Biochemist: The starting design is an antibody Fv against a galectin from the eel Conger conger.

The target is MTVEFKNMSFKSGMELKVTGSPNKNASRFVIEVRESDENIALHFTPTFCGVIIMNSMKDGVWGEEVRSSHFPYQCLQEFVVTITFTDTAFYINLHDGHMLEFPNRLQKMRYDFIKIFDDVKVNGMDMK

The starting Fv is VH: QVQLVQSGGEVKKPGASVKVSCKASGYTFTKRPLSWVRQAPGQGLEWMGWIFALLGFTNYEQKFQGRVTMTTDTSTGTAYMELRSLTSDDTAVYYCARNKNHKDTVSIFHEFDVWGQGTTVTVSS VL: DIQLTQSPDSLAVSLGERATINCKSSQSLLDFVKGKNELAWYQQKPGQPPKLLIYWASTRASGVPDRFSGSGSGTDFTLTISSLQAEDVAVYYCQQYYSAPYTFGGGTKVDIK

Predicted starting complex, target first:
Amino acid sequence: MTVEFKNMSFKSGMELKVTGSPNKNASRFVIEVRESDENIALHFTPTFCGVIIMNSMKDGVWGEEVRSSHFPYQCLQEFVVTITFTDTAFYINLHDGHMLEFPNRLQKMRYDFIKIFDDVKVNGMDMK
Amino acid sequence: QVQLVQSGGEVKKPGASVKVSCKASGYTFTKRPLSWVRQAPGQGLEWMGWIFALLGFTNYEQKFQGRVTMTTDTSTGTAYMELRSLTSDDTAVYYCARNKNHKDTVSIFHEFDVWGQGTTVTVSS
Amino acid sequence: DIQLTQSPDSLAVSLGERATINCKSSQSLLDFVKGKNELAWYQQKPGQPPKLLIYWASTRASGVPDRFSGSGSGTDFTLTISSLQAEDVAVYYCQQYYSAPYTFGGGTKVDIK
Repeated sequence: MTVEFKNMSFKSGMELKVTGSPNKNASRFVIEVRESDENIALHFTPTFCGVIIMNSMKDGVWGEEVRSSHFPYQCLQEFVVTITFTDTAFYINLHDGHMLEFPNRLQKMRYDFIKIFDDVKVNGMDMK
Repeated sequence: QVQLVQSGGEVKKPGASVKVSCKASGYTFTKRPLSWVRQAPGQGLEWMGWIFALLGFTNYEQKFQGRVTMTTDTSTGTAYMELRSLTSDDTAVYYCARNKNHKDTVSIFHEFDVWGQGTTVTVSS
Repeated sequence: DIQLTQSPDSLAVSLGERATINCKSSQSLLDFVKGKNELAWYQQKPGQPPKLLIYWASTRASGVPDRFSGSGSGTDFTLTISSLQAEDVAVYYCQQYYSAPYTFGGGTKVDIK
């Protein structure tokens, strides 16, 4: 599934809450907070080998990967993830007792595009 | 120096609520999770949940979900834990504890490096 | 939920002798990305809050004397006090921070024989 949200005006301090269900036999799913196709502030990728991989893209060039072994996802099971950011970092609440920190390498205070794709069904998205 | 100072002990009747405060000093209060842990008389330690003040995120242990509310006042650097519908089983010492943040890790929840002095809550008829 | 089982429940050791405390986890605490076990040890003296001794299973916290050491990996962990001092009389708790709920062991009371 691919869902793209444009003109979102996701500003620093707001919460982006995504509710979804990974597909049967999921390999990975991706949530992106983007400025453009070439500038991705957060590329958040749970991979079903049991690791979350996060990165950014600046002017078409991927940055250094950040990995986490805290992996609360199961195929067909509904999850919630909540994302917010400051000028320096994204904070990702996994709702399993863990929260992840990833640097805001683009250093923008607003991102207009959200993209959610690959092996996931999006059940809801709320921003407040 | 990093310090967590808690409010004084309280005696409550069953069915009441208690709100314990924890004032933090000596570090950036908003950038670290703060946990609440309790210890019944003669018993071990039980984690209740954490709050991350920067974002207002909370994470509650399931048995307390619906009875506990954790809040912060960032202007004073104070955390609060309110436990409702008290029973005698809630008689305990309640601690606030700071989660350590390790520079080379991505998760911001780790072991408890600083503890408050504890607040005794007694629930009796 | 991850259960932590401590043994023994109590232990009496002569001054200057070795004290050994075991903690067993119902599942692995190894964070395979960091290569670290997410287990801590705390000391609690009567009327005091817990004090952090060891984190990542084997790393001493700042200011903790060298006689305290942690070892183990995966599911089996040990706290060792190599030469027991009078001030080491306390209850010792292991704690996992691998996944919520963040559970503690039942405690081990260490006394002087």

How does it sit?

Structural biologist: All structures and binding effects here are computed, not measured. Numbering is sequential along each chain; H: and L: mark the heavy and light chains, and target residues have no prefix. CDR-H2 covers a patch around Thr84, Tyr91 and Met99. In CDR-H3, H:Val106 and H:Ile108 pair backbones with Glu101 and Met99. The light chain meets the loops bearing Ser69 and His98. Each design modifies the template, our best so far.

Biochemist: L:Ala100 grazes Asp96 and Gly97. Rate L:A100D as positive, negative or null for predicted affinity.

Structural biologist: Negative, most likely. The aspartate also only grazes them, and H:Trp50 loses Gly97 and Met99. Repulsion from Asp96 may be responsible.

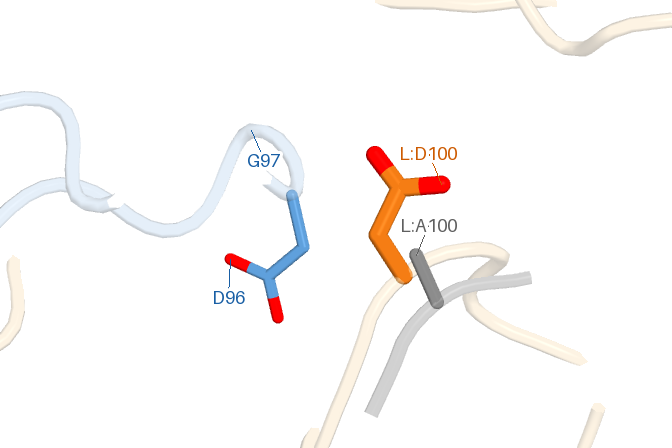
L:A100D by Asp96 and Gly97, with the old side chain gray, the new orange and the target blue. These views use one predicted model apiece and draw its polar contacts as dashes; a bond that most other predictions lack is treated as absent in the text.

Biochemist: H:Ser107 hydrogen-bonds to His98, which L:Tyr97 brushes. Does H:S107A with L:Y97D reduce predicted affinity?

Structural biologist: Yes, greatly. No reliable binding arrangement emerges, so contacts cannot tell us which replacement is responsible.

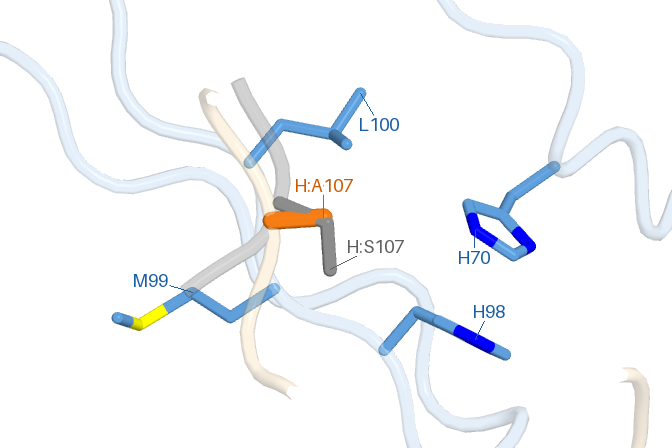
H:S107A with His70, His98, Met99 and Leu100.

Biochemist: H:Val106 rests on Val66, Ser68 and Leu100; L:Tyr102 hydrogen-bonds to Gly97 and His98. Would H:V106R with L:Y102S be expected to give the target a stronger partner?

Structural biologist: No, a far weaker one is predicted, and its placement is uncertain. Crowding by arginine or losing the tyrosine's bonds could each explain it.

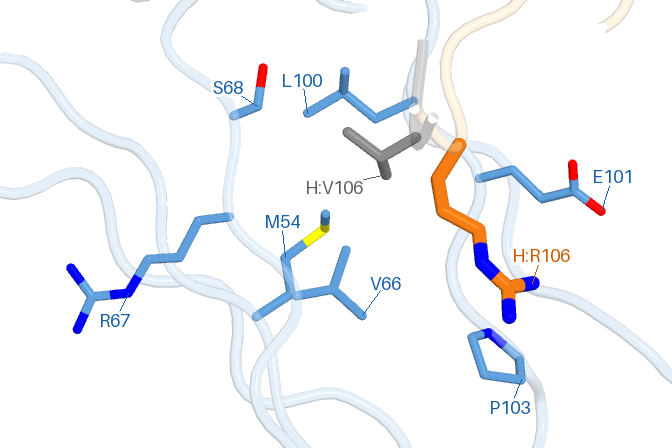
H:V106R near Val66, Ser68, Leu100 and Glu101.

Biochemist: Take that same valine alone. Does the H:V106L variant lose modelled affinity?

Structural biologist: Yes, a loss is predicted, again without a dependable pose. Perhaps valine's compact, beta-branched shape suits the strand pairing better than longer side chains do.

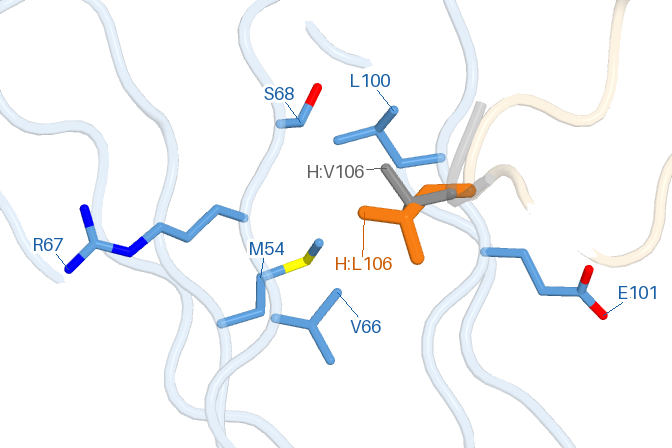
H:V106L near Val66, Ser68, Leu100 and Glu101.

Biochemist: H:Phe57 lies against Glu15, Thr82, Thr84, Asn93 and Met99; L:Lys34 has no steady contact. True or false: H:F57W with L:K34L is expected to cost binding.

Structural biologist: False; the predicted gain is large, and this becomes the template. Tryptophan keeps those partners, adds Tyr91 and Ile92, and hydrogen-bonds to Glu15, although H:Val106 leaves Leu100 and L:Tyr102 loses its His98 bond. The broader ring and its NH probably help most, since L:Leu34 makes no steady contact, but neither replacement is isolated.

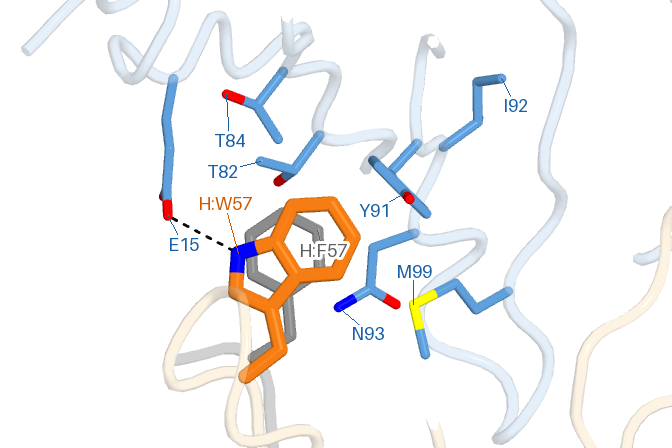
H:F57W with Glu15, Thr82, Thr84, Tyr91, Asn93 and Met99.

Biochemist: H:Leu54 touches Tyr91, and H:Ser107 now just skims His70 and His98 through Leu100. Would H:L54A with H:S107P be expected to raise or lower binding?

Structural biologist: Lower it, the prediction says. Alanine loses Tyr91, and proline only skims Met99 and Leu100. Lost hydrophobic cover or a constrained backbone could be the cause.

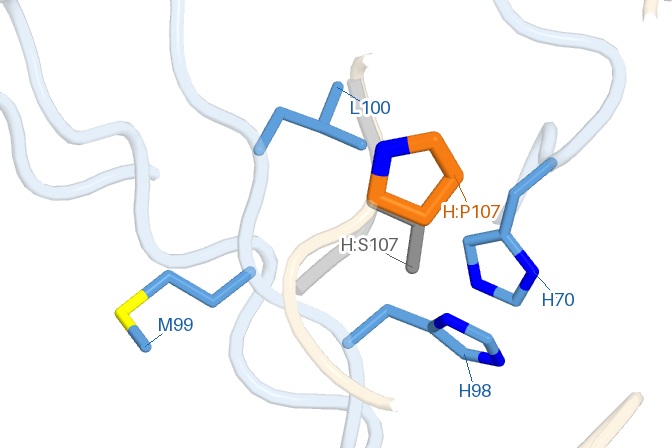
H:S107P with His70, His98, Met99 and Leu100.

Biochemist: L:Ser99 brushes His98. How would you rate L:S99R?

Structural biologist: Null for predicted affinity, so the template stays. L:Tyr102 regains its His98 bond, but arginine only brushes Phe71, Asp96 and His98, forming no salt bridge.

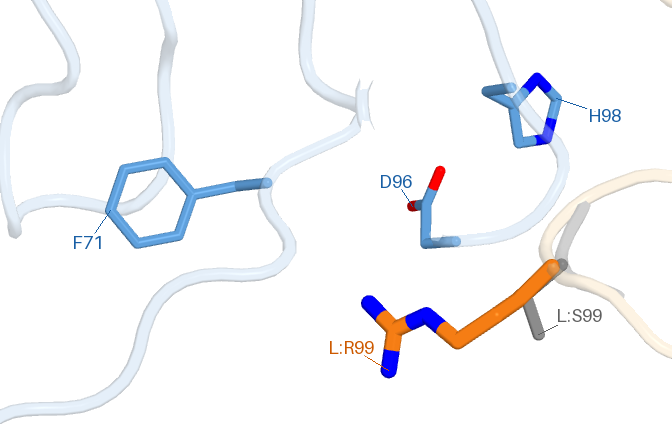
L:S99R with Phe71, Asp96 and His98.

Biochemist: H:Asn101 has no lasting target contact. Does H:N101R reduce computed affinity?

Structural biologist: No, it raises predicted affinity and joins the template. Arginine forms a salt bridge with the target's Glu101, apparently supplying both the reach and the charge that asparagine lacks.

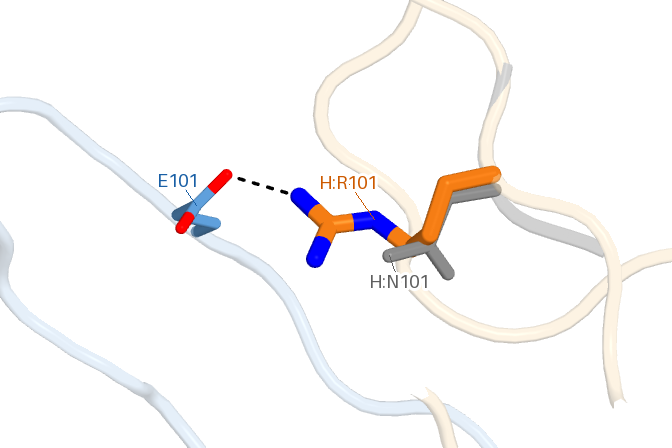
H:N101R with the target's Glu101.

Biochemist: H:Asn59 sits against Gly97. Is H:N59H expected to make a stronger partner?

Structural biologist: Yes, stronger in the prediction, and we keep it. Histidine lies against Asp96 and Gly97 and hydrogen-bonds to the Gly97 backbone, while H:Val106 settles onto Glu101. A flat, polar ring plausibly suits the backbone that glycine leaves exposed.

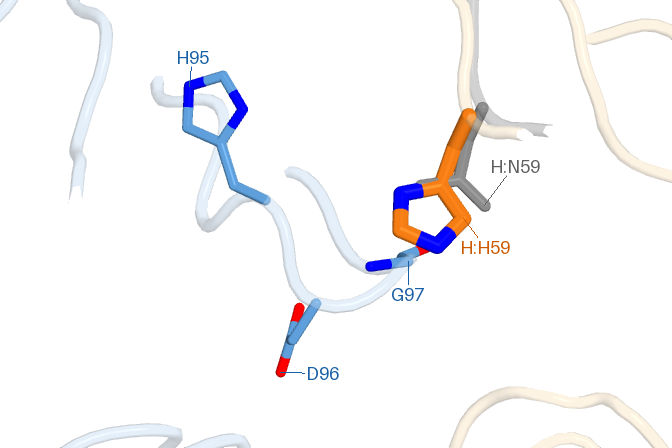
H:N59H with His95, Asp96 and Gly97.

Biochemist: H:Leu55 covers Thr84 and Tyr91; H:Phe109 grazes Gly97 and His98. Does the variant with H:L55M and H:F109L lose modelled affinity?

Structural biologist: No, predicted affinity is preserved, and the template stands. Methionine trades Tyr91 for Gly13 and Glu15, and H:Leu109 grazes His70. H:Trp57 gains Ile83 but stops packing against Glu15 and Ile92, so gains and losses may cancel.

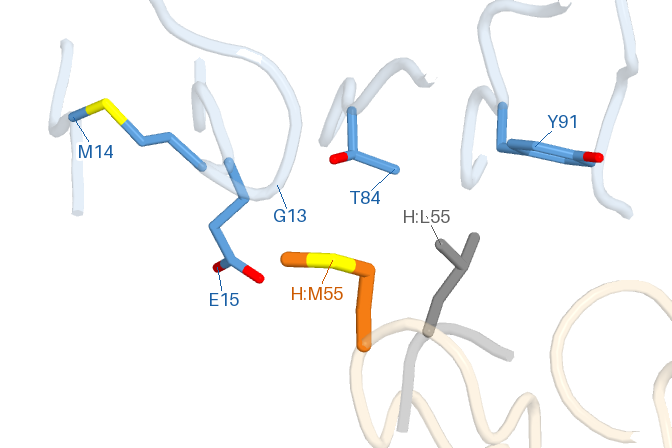
H:L55M with Gly13, Glu15, Thr84 and Tyr91.

Biochemist: H:His59 and L:Tyr102 both hydrogen-bond to Gly97, and the tyrosine again bonds to His98. True or false: H:H59Q with L:Y102W is expected to cost binding.

Structural biologist: True, a large loss is predicted. Glutamine keeps the bond but not the packing; tryptophan keeps the packing but not the bonds. This loop seems to need both, though the blame cannot be divided.

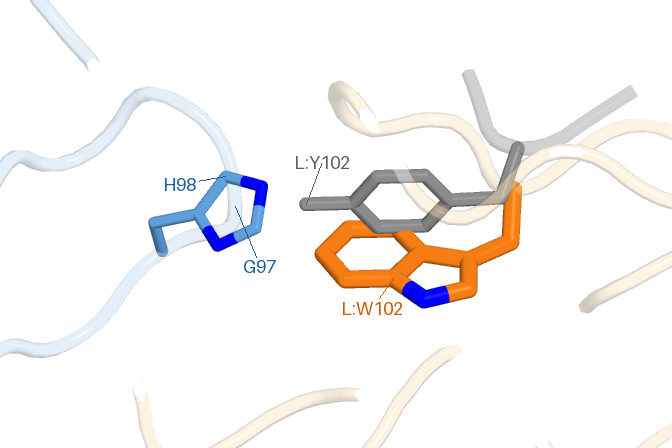
L:Y102W with Gly97 and His98.

Biochemist: H:Arg101 pairs with Glu101, and L:Phe32 rests on Val51 and Ser69. Is H:R101I with L:F32Y predicted to raise or lower binding?

Structural biologist: Lower it, most likely. Tyrosine keeps the ring's contacts and adds a hydrogen bond to the Gly50 backbone, but isoleucine has no steady contact. The missing salt bridge is the probable cause.

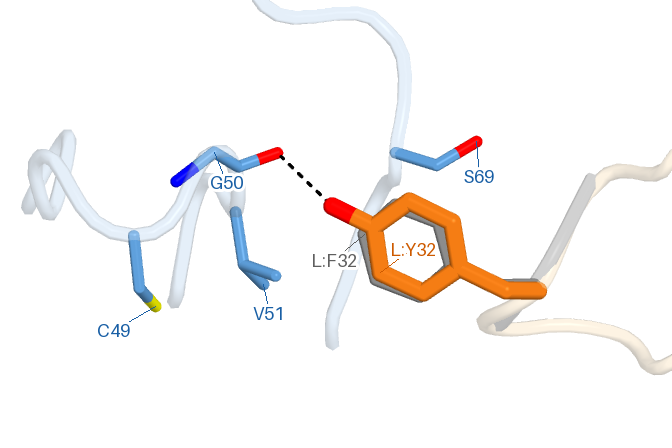
L:F32Y with Gly50, Val51 and Ser69.

Biochemist: H:His59 lies on Asp96 and Gly97, and L:Phe32 on Val51 and Ser69. Rate H:H59N with L:F32N.

Structural biologist: Strongly negative for predicted affinity. Both asparagines make only glancing contact. Undoing the earlier histidine gain probably explains part of it; the light-chain share is unclear.

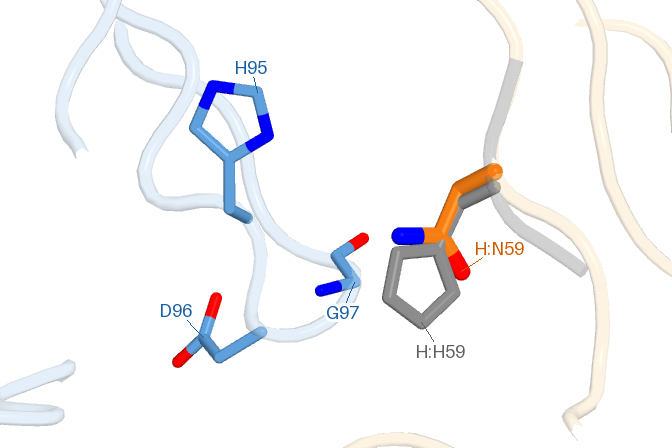
H:H59N with His95, Asp96 and Gly97.

Biochemist: H:Leu55 covers Thr84 and Tyr91, while H:Ser107 skims the His98 region. Does H:L55I with H:S107Y reduce computed affinity?

Structural biologist: Yes, predicted affinity falls. Isoleucine keeps leucine's partners and tyrosine reaches Ser68 and Leu100, but H:Trp50 stops packing on Gly97 and H:His59 loses its bond there. The bulky tyrosine may shift the fit.

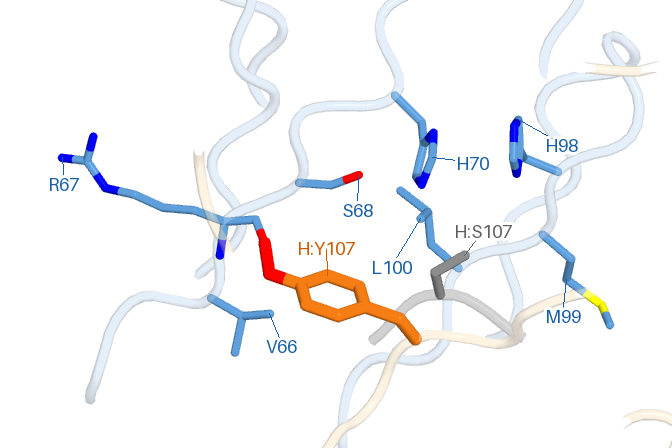
H:S107Y with Ser68, His70, His98 and Leu100.

Biochemist: L:Val33 touches Arg67, Ser68 and Ser69. Would L:V33A, with H:L55M again replacing the leucine over Thr84 and Tyr91, be expected to make a stronger partner?

Structural biologist: No, a weaker one is predicted. Alanine keeps the same neighbours, while methionine again leaves Tyr91 and H:Trp57 loses packing. Methionine was tolerated in another pairing, so alanine's smaller surface may matter, but that is uncertain.

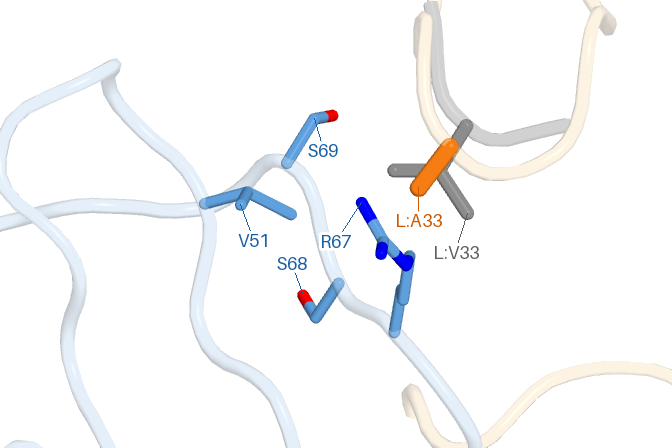
L:V33A with Val51, Arg67, Ser68 and Ser69.

Biochemist: Back to L:Phe32, on Val51 and Ser69. Does the variant with only L:F32Y lose modelled affinity?

Structural biologist: No, predicted affinity holds, and the template is unchanged. The Gly50 bond reappears without evident benefit. That points to H:R101I as the cause of their joint loss.

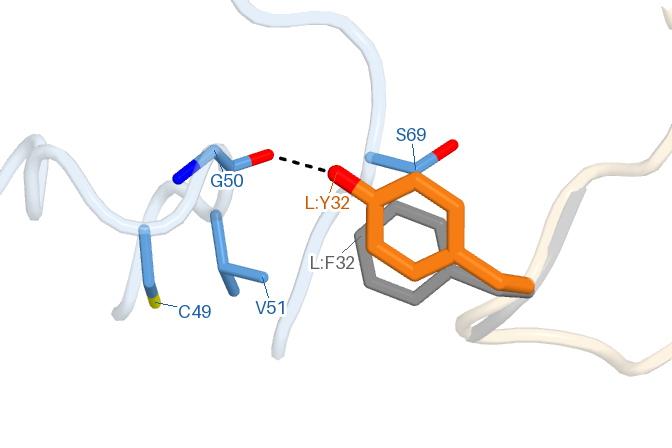
L:F32Y with Cys49, Gly50, Val51 and Ser69.

Biochemist: True or false: L:F32S, removing that ring from Val51 and Ser69, is expected to cost binding.

Structural biologist: False; predicted binding is about the same. Serine just brushes Ser69, but L:Val33 moves onto Val51, perhaps compensating. The ring appears dispensable.

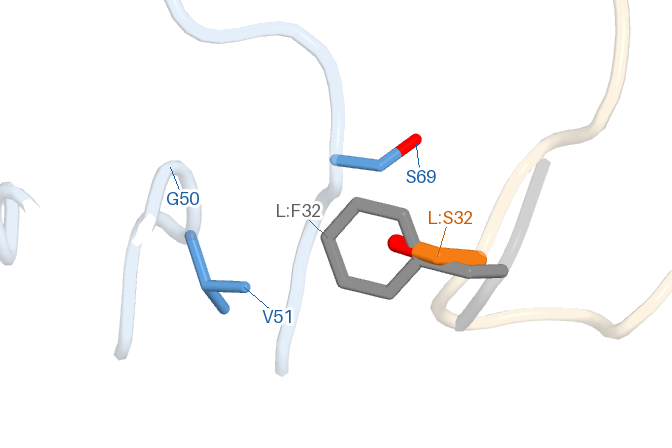
L:F32S with Gly50, Val51 and Ser69.

Biochemist: Which design is best overall?

Structural biologist: The template carrying H:F57W, L:K34L, H:N101R and H:N59H, predicted to bind far better than the start, with a confidently modelled interface.

Its sequence is VH: QVQLVQSGGEVKKPGASVKVSCKASGYTFTKRPLSWVRQAPGQGLEWMGWIFALLGWTHYEQKFQGRVTMTTDTSTGTAYMELRSLTSDDTAVYYCARNKRHKDTVSIFHEFDVWGQGTTVTVSS VL: DIQLTQSPDSLAVSLGERATINCKSSQSLLDFVLGKNELAWYQQKPGQPPKLLIYWASTRASGVPDRFSGSGSGTDFTLTISSLQAEDVAVYYCQQYYSAPYTFGGGTKVDIK

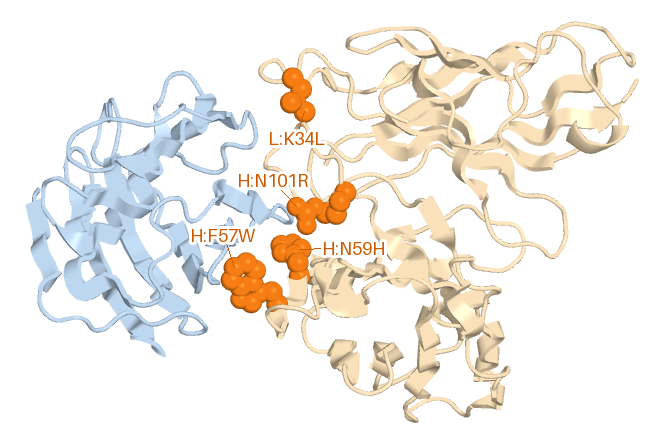
The final complex, target pale blue and binder pale orange, with side chains that differ from the start as orange spheres.

Biochemist: So what does this target want?

Structural biologist: The predictions favor hydrophobic cover over Tyr91 and Met99, supplied by H:Trp50, H:Phe52, H:Leu54, H:Leu55 and H:Ile108, with H:Trp57 adding a broad ring that hydrogen-bonds to Glu15. At Gly97 and His98 they favor rings that both pack and hydrogen-bond, namely H:His59 and L:Tyr102. Glu101 suits a long, positive partner, H:Arg101, and compact H:Val106 pairing with its backbone. L:Phe32 and L:Ser99 tolerate change, though added contacts there bring no clear gain.

Avoid an acid beside Asp96, a longer side chain in place of H:Val106, and losing the salt bridge. Be wary of replacing H:Ser107, H:His59 or L:Tyr102: every such design fares worse in the predictions, although each also carries another replacement.